A nanobody against a DUF1330 domain-containing protein

The binder covers a largely helical patch on a DUF1330 domain-containing protein from Alphaproteobacteria, where hydrophobic side chains lie among charged and polar ones. The structures and binding effects described here, however plausible, are computed predictions and have not been measured.

Target sequence: MSKGYVVALLKLTNKEHFVNDYATKVPAIIEEFGGRIVARTPNAHFREGKEFSLHVVVEFDDFEKGKEMMNSEKFKTIQEFRRANTDEDNSSFMLLEGGDTIS

Starting nanobody: QVQLVESGGGLVQAGASLRLSCAASGSIDDFGAYIMGWYRQAPGKQRELVAAIYSGNGKTNYADSVKGRFTISRDRAKNMVYLQMNSLKPEDTAVYYCNFAAFRGDELYRSWGQGTQVTVSS

Numbering runs sequentially along each chain, without an antibody scheme. The target presents one stretch from Asp21 to Ile29 and another from Glu73 to Asn85. The binder's CDR1 sits by target Asp21, Glu80 and Phe81, its CDR2 reaches Ala84 and Asn85, and its CDR3 bridges both stretches. Each mutant is built on the running best and compared with it.

1. The F103I mutant is predicted to bind less strongly than the starting design. In CDR3, Phe103 lies against target Lys25, Ile29, Lys74, Thr77, Ile78 and Phe81. Isoleucine gains a backbone hydrogen bond to Lys25 but no longer reaches Ile29 or Lys74. Hydrophobicity alone seems insufficient here without the breadth of the ring.

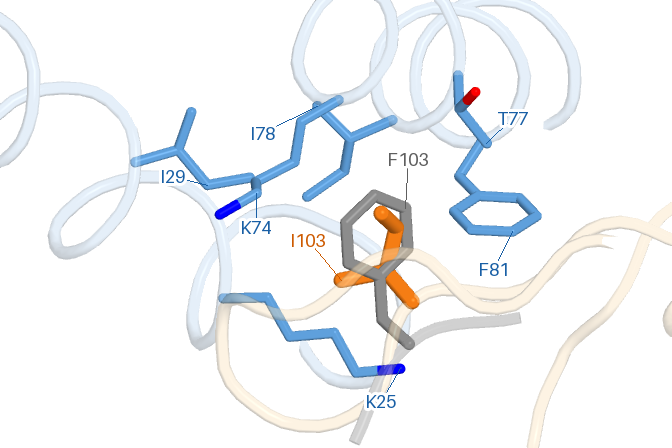
F103I with target Lys25, Ile29, Lys74, Thr77, Ile78 and Phe81; close-ups show the old side chain in gray, the new in orange and target residues in blue. In every panel, a dashed line is a polar contact in that particular model; the discussion ignores those that don't recur across predictions.

2. With Y54W, predicted affinity sinks below the running best. Tyr54, in CDR2, hydrogen-bonds to target Asp21 and Asn85 and rests on Phe81, Ala84 and Asn85. Tryptophan keeps Ala84 but turns to Glu80, bonding to its backbone. I suspect this does not repay the loss of tyrosine's polar partners and its Phe81 packing.

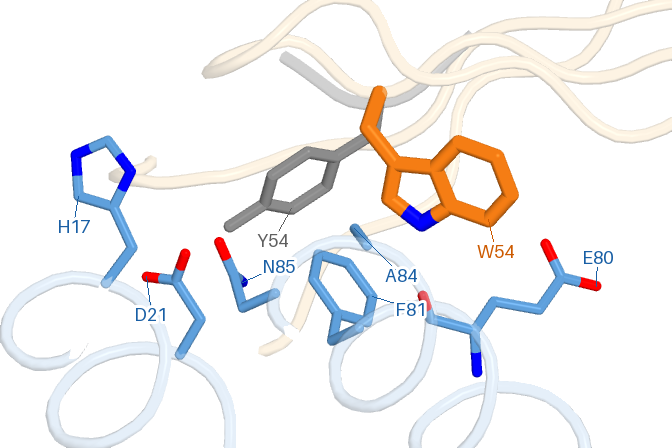
Y54W with target Asp21, Glu80, Phe81, Ala84 and Asn85.

3. Y34F with L108I comes out far weaker in the prediction. Binder residue 34, in CDR1, only grazes target Phe81 with either ring. In CDR3, Ile108 meets target Glu73, Lys74 and Thr77 just as leucine does, while binder Asp106 loses target Ala28. These contacts hardly explain so large a drop, and neither substitution can be singled out.

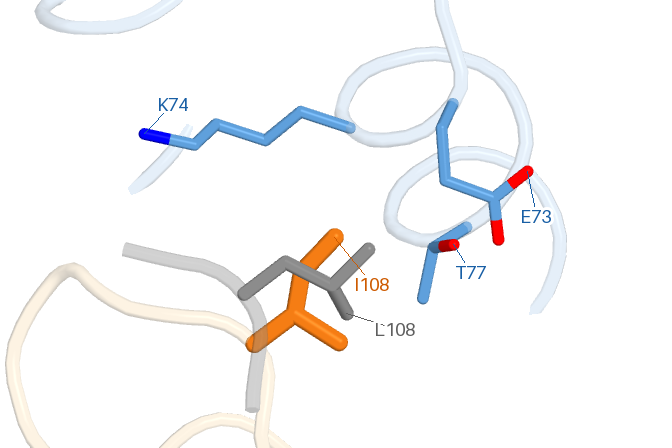
L108I with target Glu73, Lys74 and Thr77.

4. Y54A is expected to make the binder much less potent. Alanine gives up tyrosine's hydrogen bonds and packing and merely brushes target Ala84; binder Asp106 also leaves target Ala28. Taken with the tryptophan result, this suggests the site wants a ring with a well-placed hydroxyl.

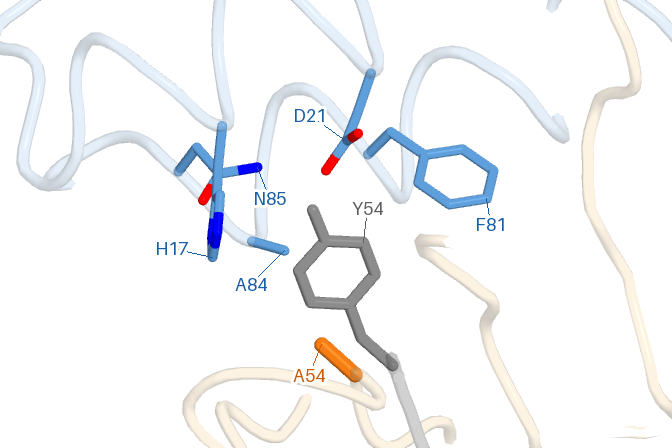
Y54A with target Asp21, Phe81, Ala84 and Asn85.

5. My read on I35H with L108K is a large predicted loss of affinity. Binder Ile35 normally sits against target Glu80 and Phe81, and Leu108 against Glu73, Lys74 and Thr77. The mutant cannot be placed reliably, so its contacts are unknown. Making both hydrophobic positions polar may be the trouble, but their effects are inseparable.

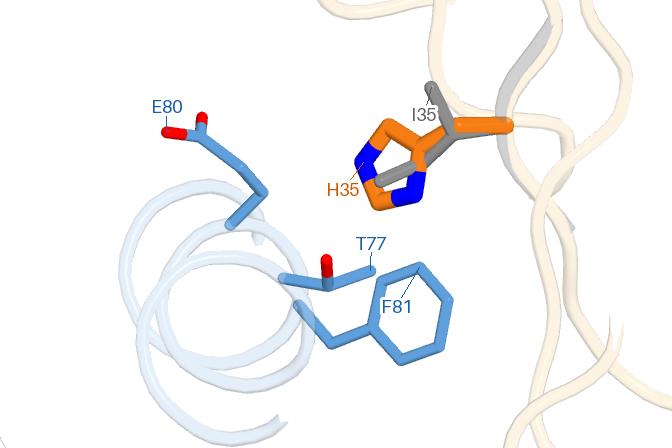
I35H laid onto the earlier design's pose, with target Thr77, Glu80 and Phe81.

6. The G105K mutant is predicted to bind about as strongly as the running best. This CDR3 position only skims target Lys25, as glycine or lysine. The added side chain apparently finds little to gain or disturb.

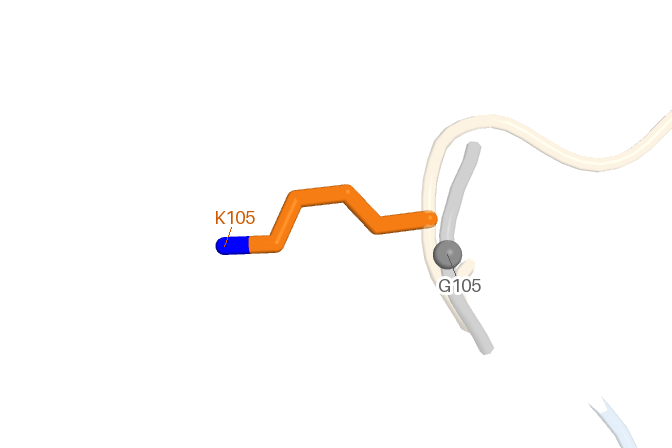
G105K, with no target residue near enough to be drawn.

7. With G56D, predicted affinity stays about level. Gly56, in CDR2, is just within reach of target His17. Aspartate packs against that histidine but brings its negative charge close to target Asp21, so the packing and repulsion may cancel.

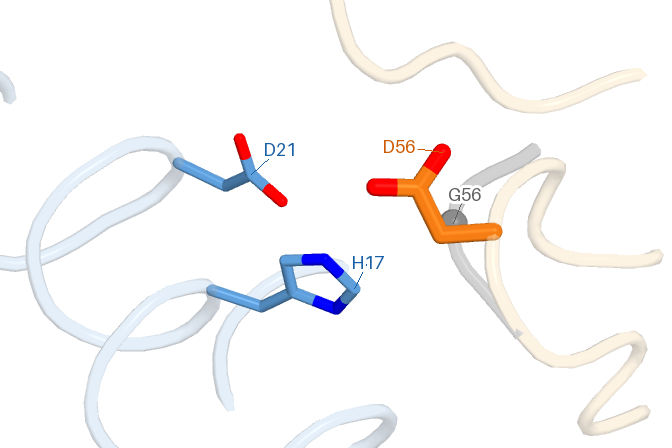
G56D with target His17 and Asp21.

8. Y34K registers as essentially unchanged in computed affinity. Lysine, like tyrosine, makes only glancing contact with target Phe81. Tolerance of such different chemistry suggests that binder position 34 contributes little directly.

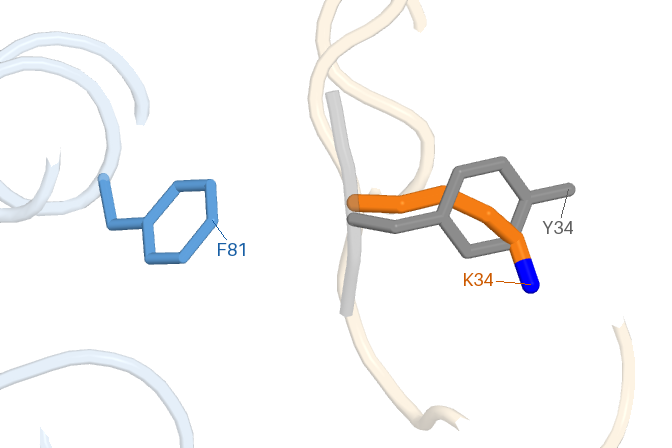
Y34K with target Phe81.

9. K59H with D106T is expected to make the binder more potent, and the pair is carried forward. In CDR2, His59 keeps target Ala84 but lacks lysine's hydrogen bond to the Arg83 backbone. In CDR3, Thr106 retains the backbone bond to target Lys74 and shifts its packing from Ala28 to Lys25, whose aliphatic stem could suit threonine's methyl group. Binder Phe103 loses target Ile29, and binder Leu108 loses target Lys74, so the contacts alone do not account for the gain.

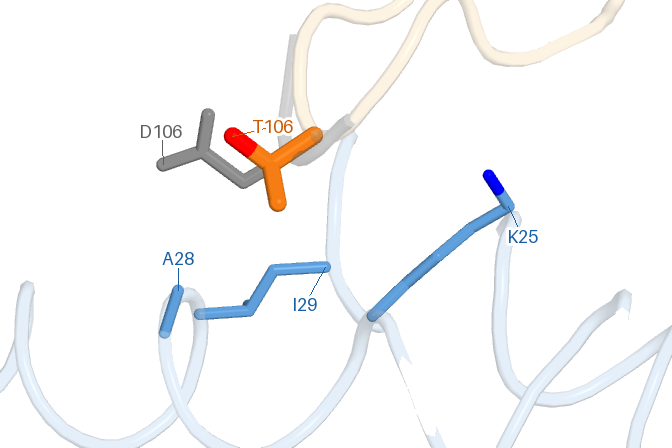
D106T with target Lys25, Ala28 and Ile29.

10. I read Y34S with L108I as a loss in predicted affinity. Binder Ser34 stays marginal to target Phe81, and Ile108 keeps target Glu73 and Thr77. Elsewhere, binder Thr106 loses target Lys25, binder Ala33 gains target Phe81, and binder Glu107 forms a salt bridge with target Lys74 while nearing the like-charged Glu32. Both mutants containing L108I fare worse, whereas Y34K is tolerated, so I suspect isoleucine's β-branching, though it is never tested alone.

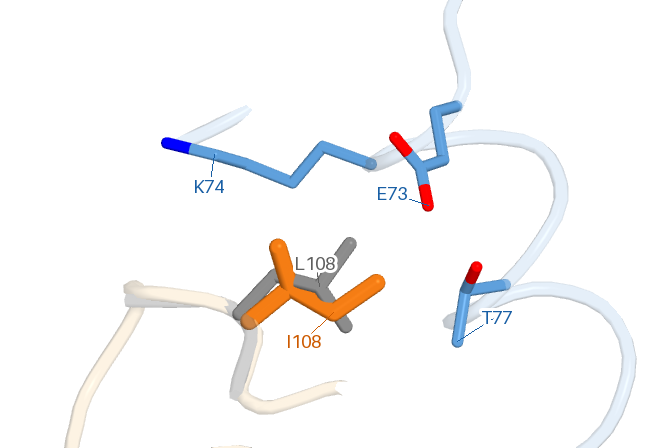
L108I with target Glu73, Lys74 and Thr77.

11. The F103Y, G105T mutant is expected to bind less strongly. The nanobody adopts a different pose: Tyr103 leaves phenylalanine's site and only brushes target Arg83, while Thr105 has no lasting contact. A hydroxyl may be unwelcome in that largely nonpolar site, or threonine may distort the loop.

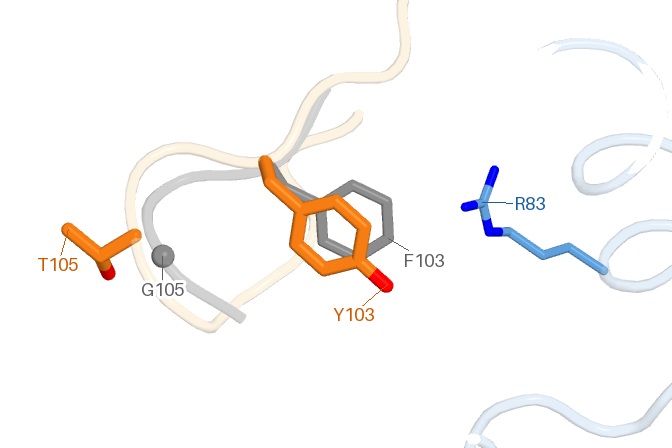
F103Y and G105T with target Arg83, the old binder laid onto the new pose.

12. With A101Q and F103M, predicted affinity falls below the running best. In CDR3, Ala101 just skirts target Thr77 and Phe81, whereas glutamine hydrogen-bonds to Thr77. Met103 keeps target Lys74, Thr77 and Phe81 but loses Lys25 and Ile78. Binder Thr106 also loses target Lys25, and binder Arg110 its bond to Thr77. Removing the ring is a plausible cause, although glutamine may contribute.

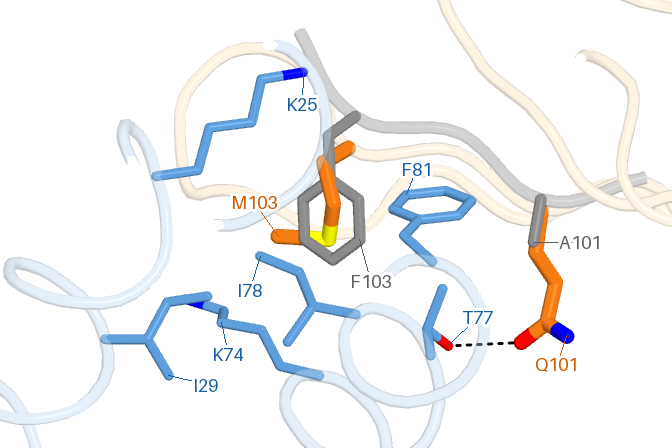
F103M and A101Q with target Lys25, Ile29, Lys74, Thr77, Ile78 and Phe81.

13. G56R comes out stronger in the prediction and joins the running best. Where glycine has no consistent contact, arginine lies against target His17 and Asp21 and forms a salt bridge with Asp21. Binder Phe103 also regains target Ile29. Since aspartate here reaches His17 without a net benefit, complementary charge is the likely advantage.

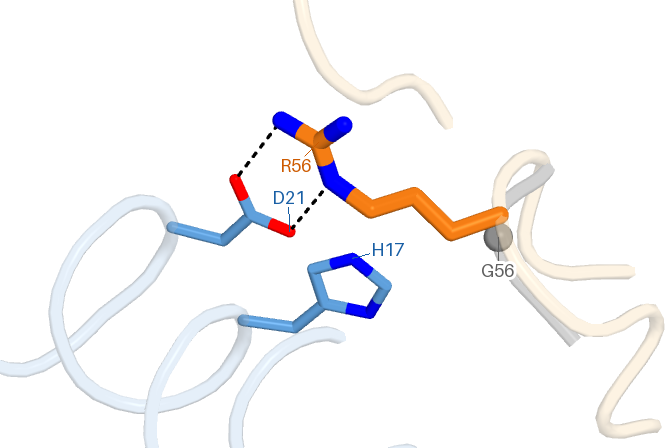
G56R with target His17 and Asp21.

14. H59K, a reversion, is expected to leave the binder about equally potent, so histidine stays. In the running best, His59 rests on target Arg83 and Ala84 and hydrogen-bonds to Glu88. Lysine keeps Ala84, bonds to the backbones of Arg83 and Thr86, and forms a salt bridge with Glu88. Either arrangement seems to serve, which hints that D106T drove the earlier paired gain, though the background now differs.

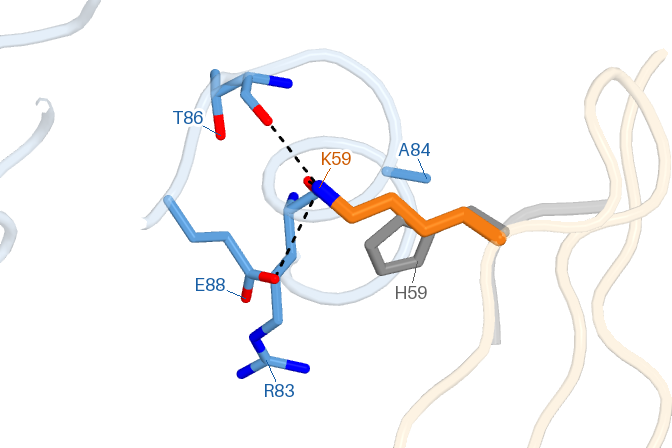
H59K with target Arg83, Ala84, Thr86 and Glu88.

15. My read on I35L with A101S is a gain in computed affinity, and both are kept. Binder Leu35 holds target Glu80 and Phe81 and extends to Thr77, which Ser101 only grazes. Binder Ala33 gains target Phe81, while binder Arg110 loses its hydrogen bond to Thr77. Leucine's shape may fit the helix better, but neither substitution is isolated.

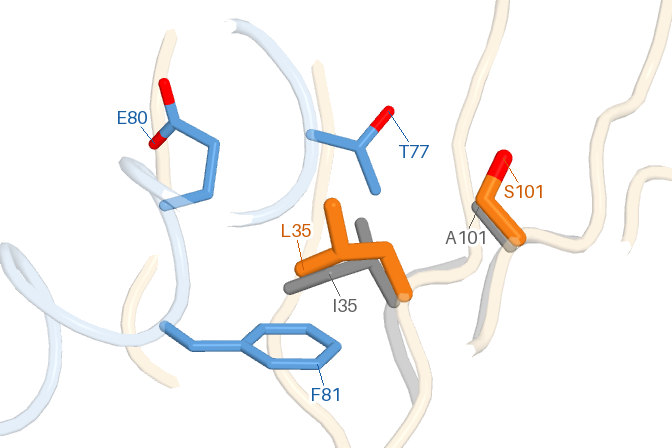
I35L and A101S with target Thr77, Glu80 and Phe81.

16. The Y54R, L108F mutant is predicted to bind far less strongly. Arg54 abandons target Asp21, Phe81 and Asn85, forming salt bridges with Glu80 and Glu88 but lying near the positive Arg83. Phe108 has the same partners as leucine. Binder Arg56 stops packing against target Asp21, and binder His59 loses target Arg83 and Ala84. New contacts from binder Arg56 to target His17 and binder Asn57 to target Ala84 apparently do not compensate. Losing Tyr54 fits the earlier results, though L108F may share the blame.

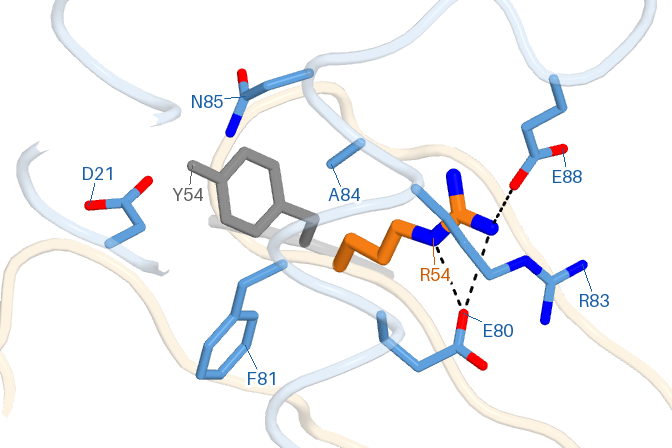
Y54R with target Asp21, Glu80, Phe81, Arg83, Ala84, Asn85 and Glu88.

The best design overall carries I35L, G56R, K59H, A101S and D106T. It is predicted to bind far better than the start, with a confidently modelled interface.

Final nanobody: QVQLVESGGGLVQAGASLRLSCAASGSIDDFGAYLMGWYRQAPGKQRELVAAIYSRNGHTNYADSVKGRFTISRDRAKNMVYLQMNSLKPEDTAVYYCNFSAFRGTELYRSWGQGTQVTVSS

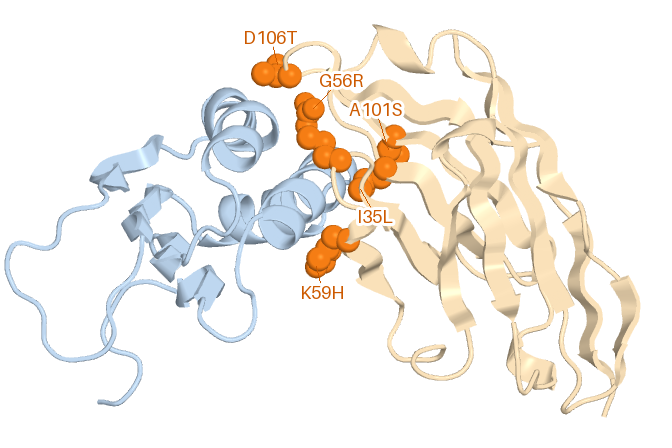
The final complex, with the target pale blue, the binder pale orange and side chains that differ from the start as orange spheres.

For this target, the predictions favor an interface built around binder Tyr54 and Phe103. Tyr54 covers target Phe81 and Ala84 while hydrogen-bonding to Asp21 and Asn85, and Phe103 spans the nonpolar surface around target Ile29, Ile78 and Phe81. Every mutant replacing either ring fares worse, even when it makes new polar contacts.

Around them, the predictions favor arginine at binder position 56, opposite target Asp21, and leucines at 35 and 108 along the helix bearing Thr77. Threonine at 106 and a small residue at 101 are also favored, though the evidence for 35, 101, 106 and 108 comes from paired substitutions. Binder position 59 accepts histidine or lysine near target Glu88, and 34 and 105 tolerate lysine without benefit. On these predictions, avoid replacing the two rings, β-branching at 108, and making 35 and 108 polar together.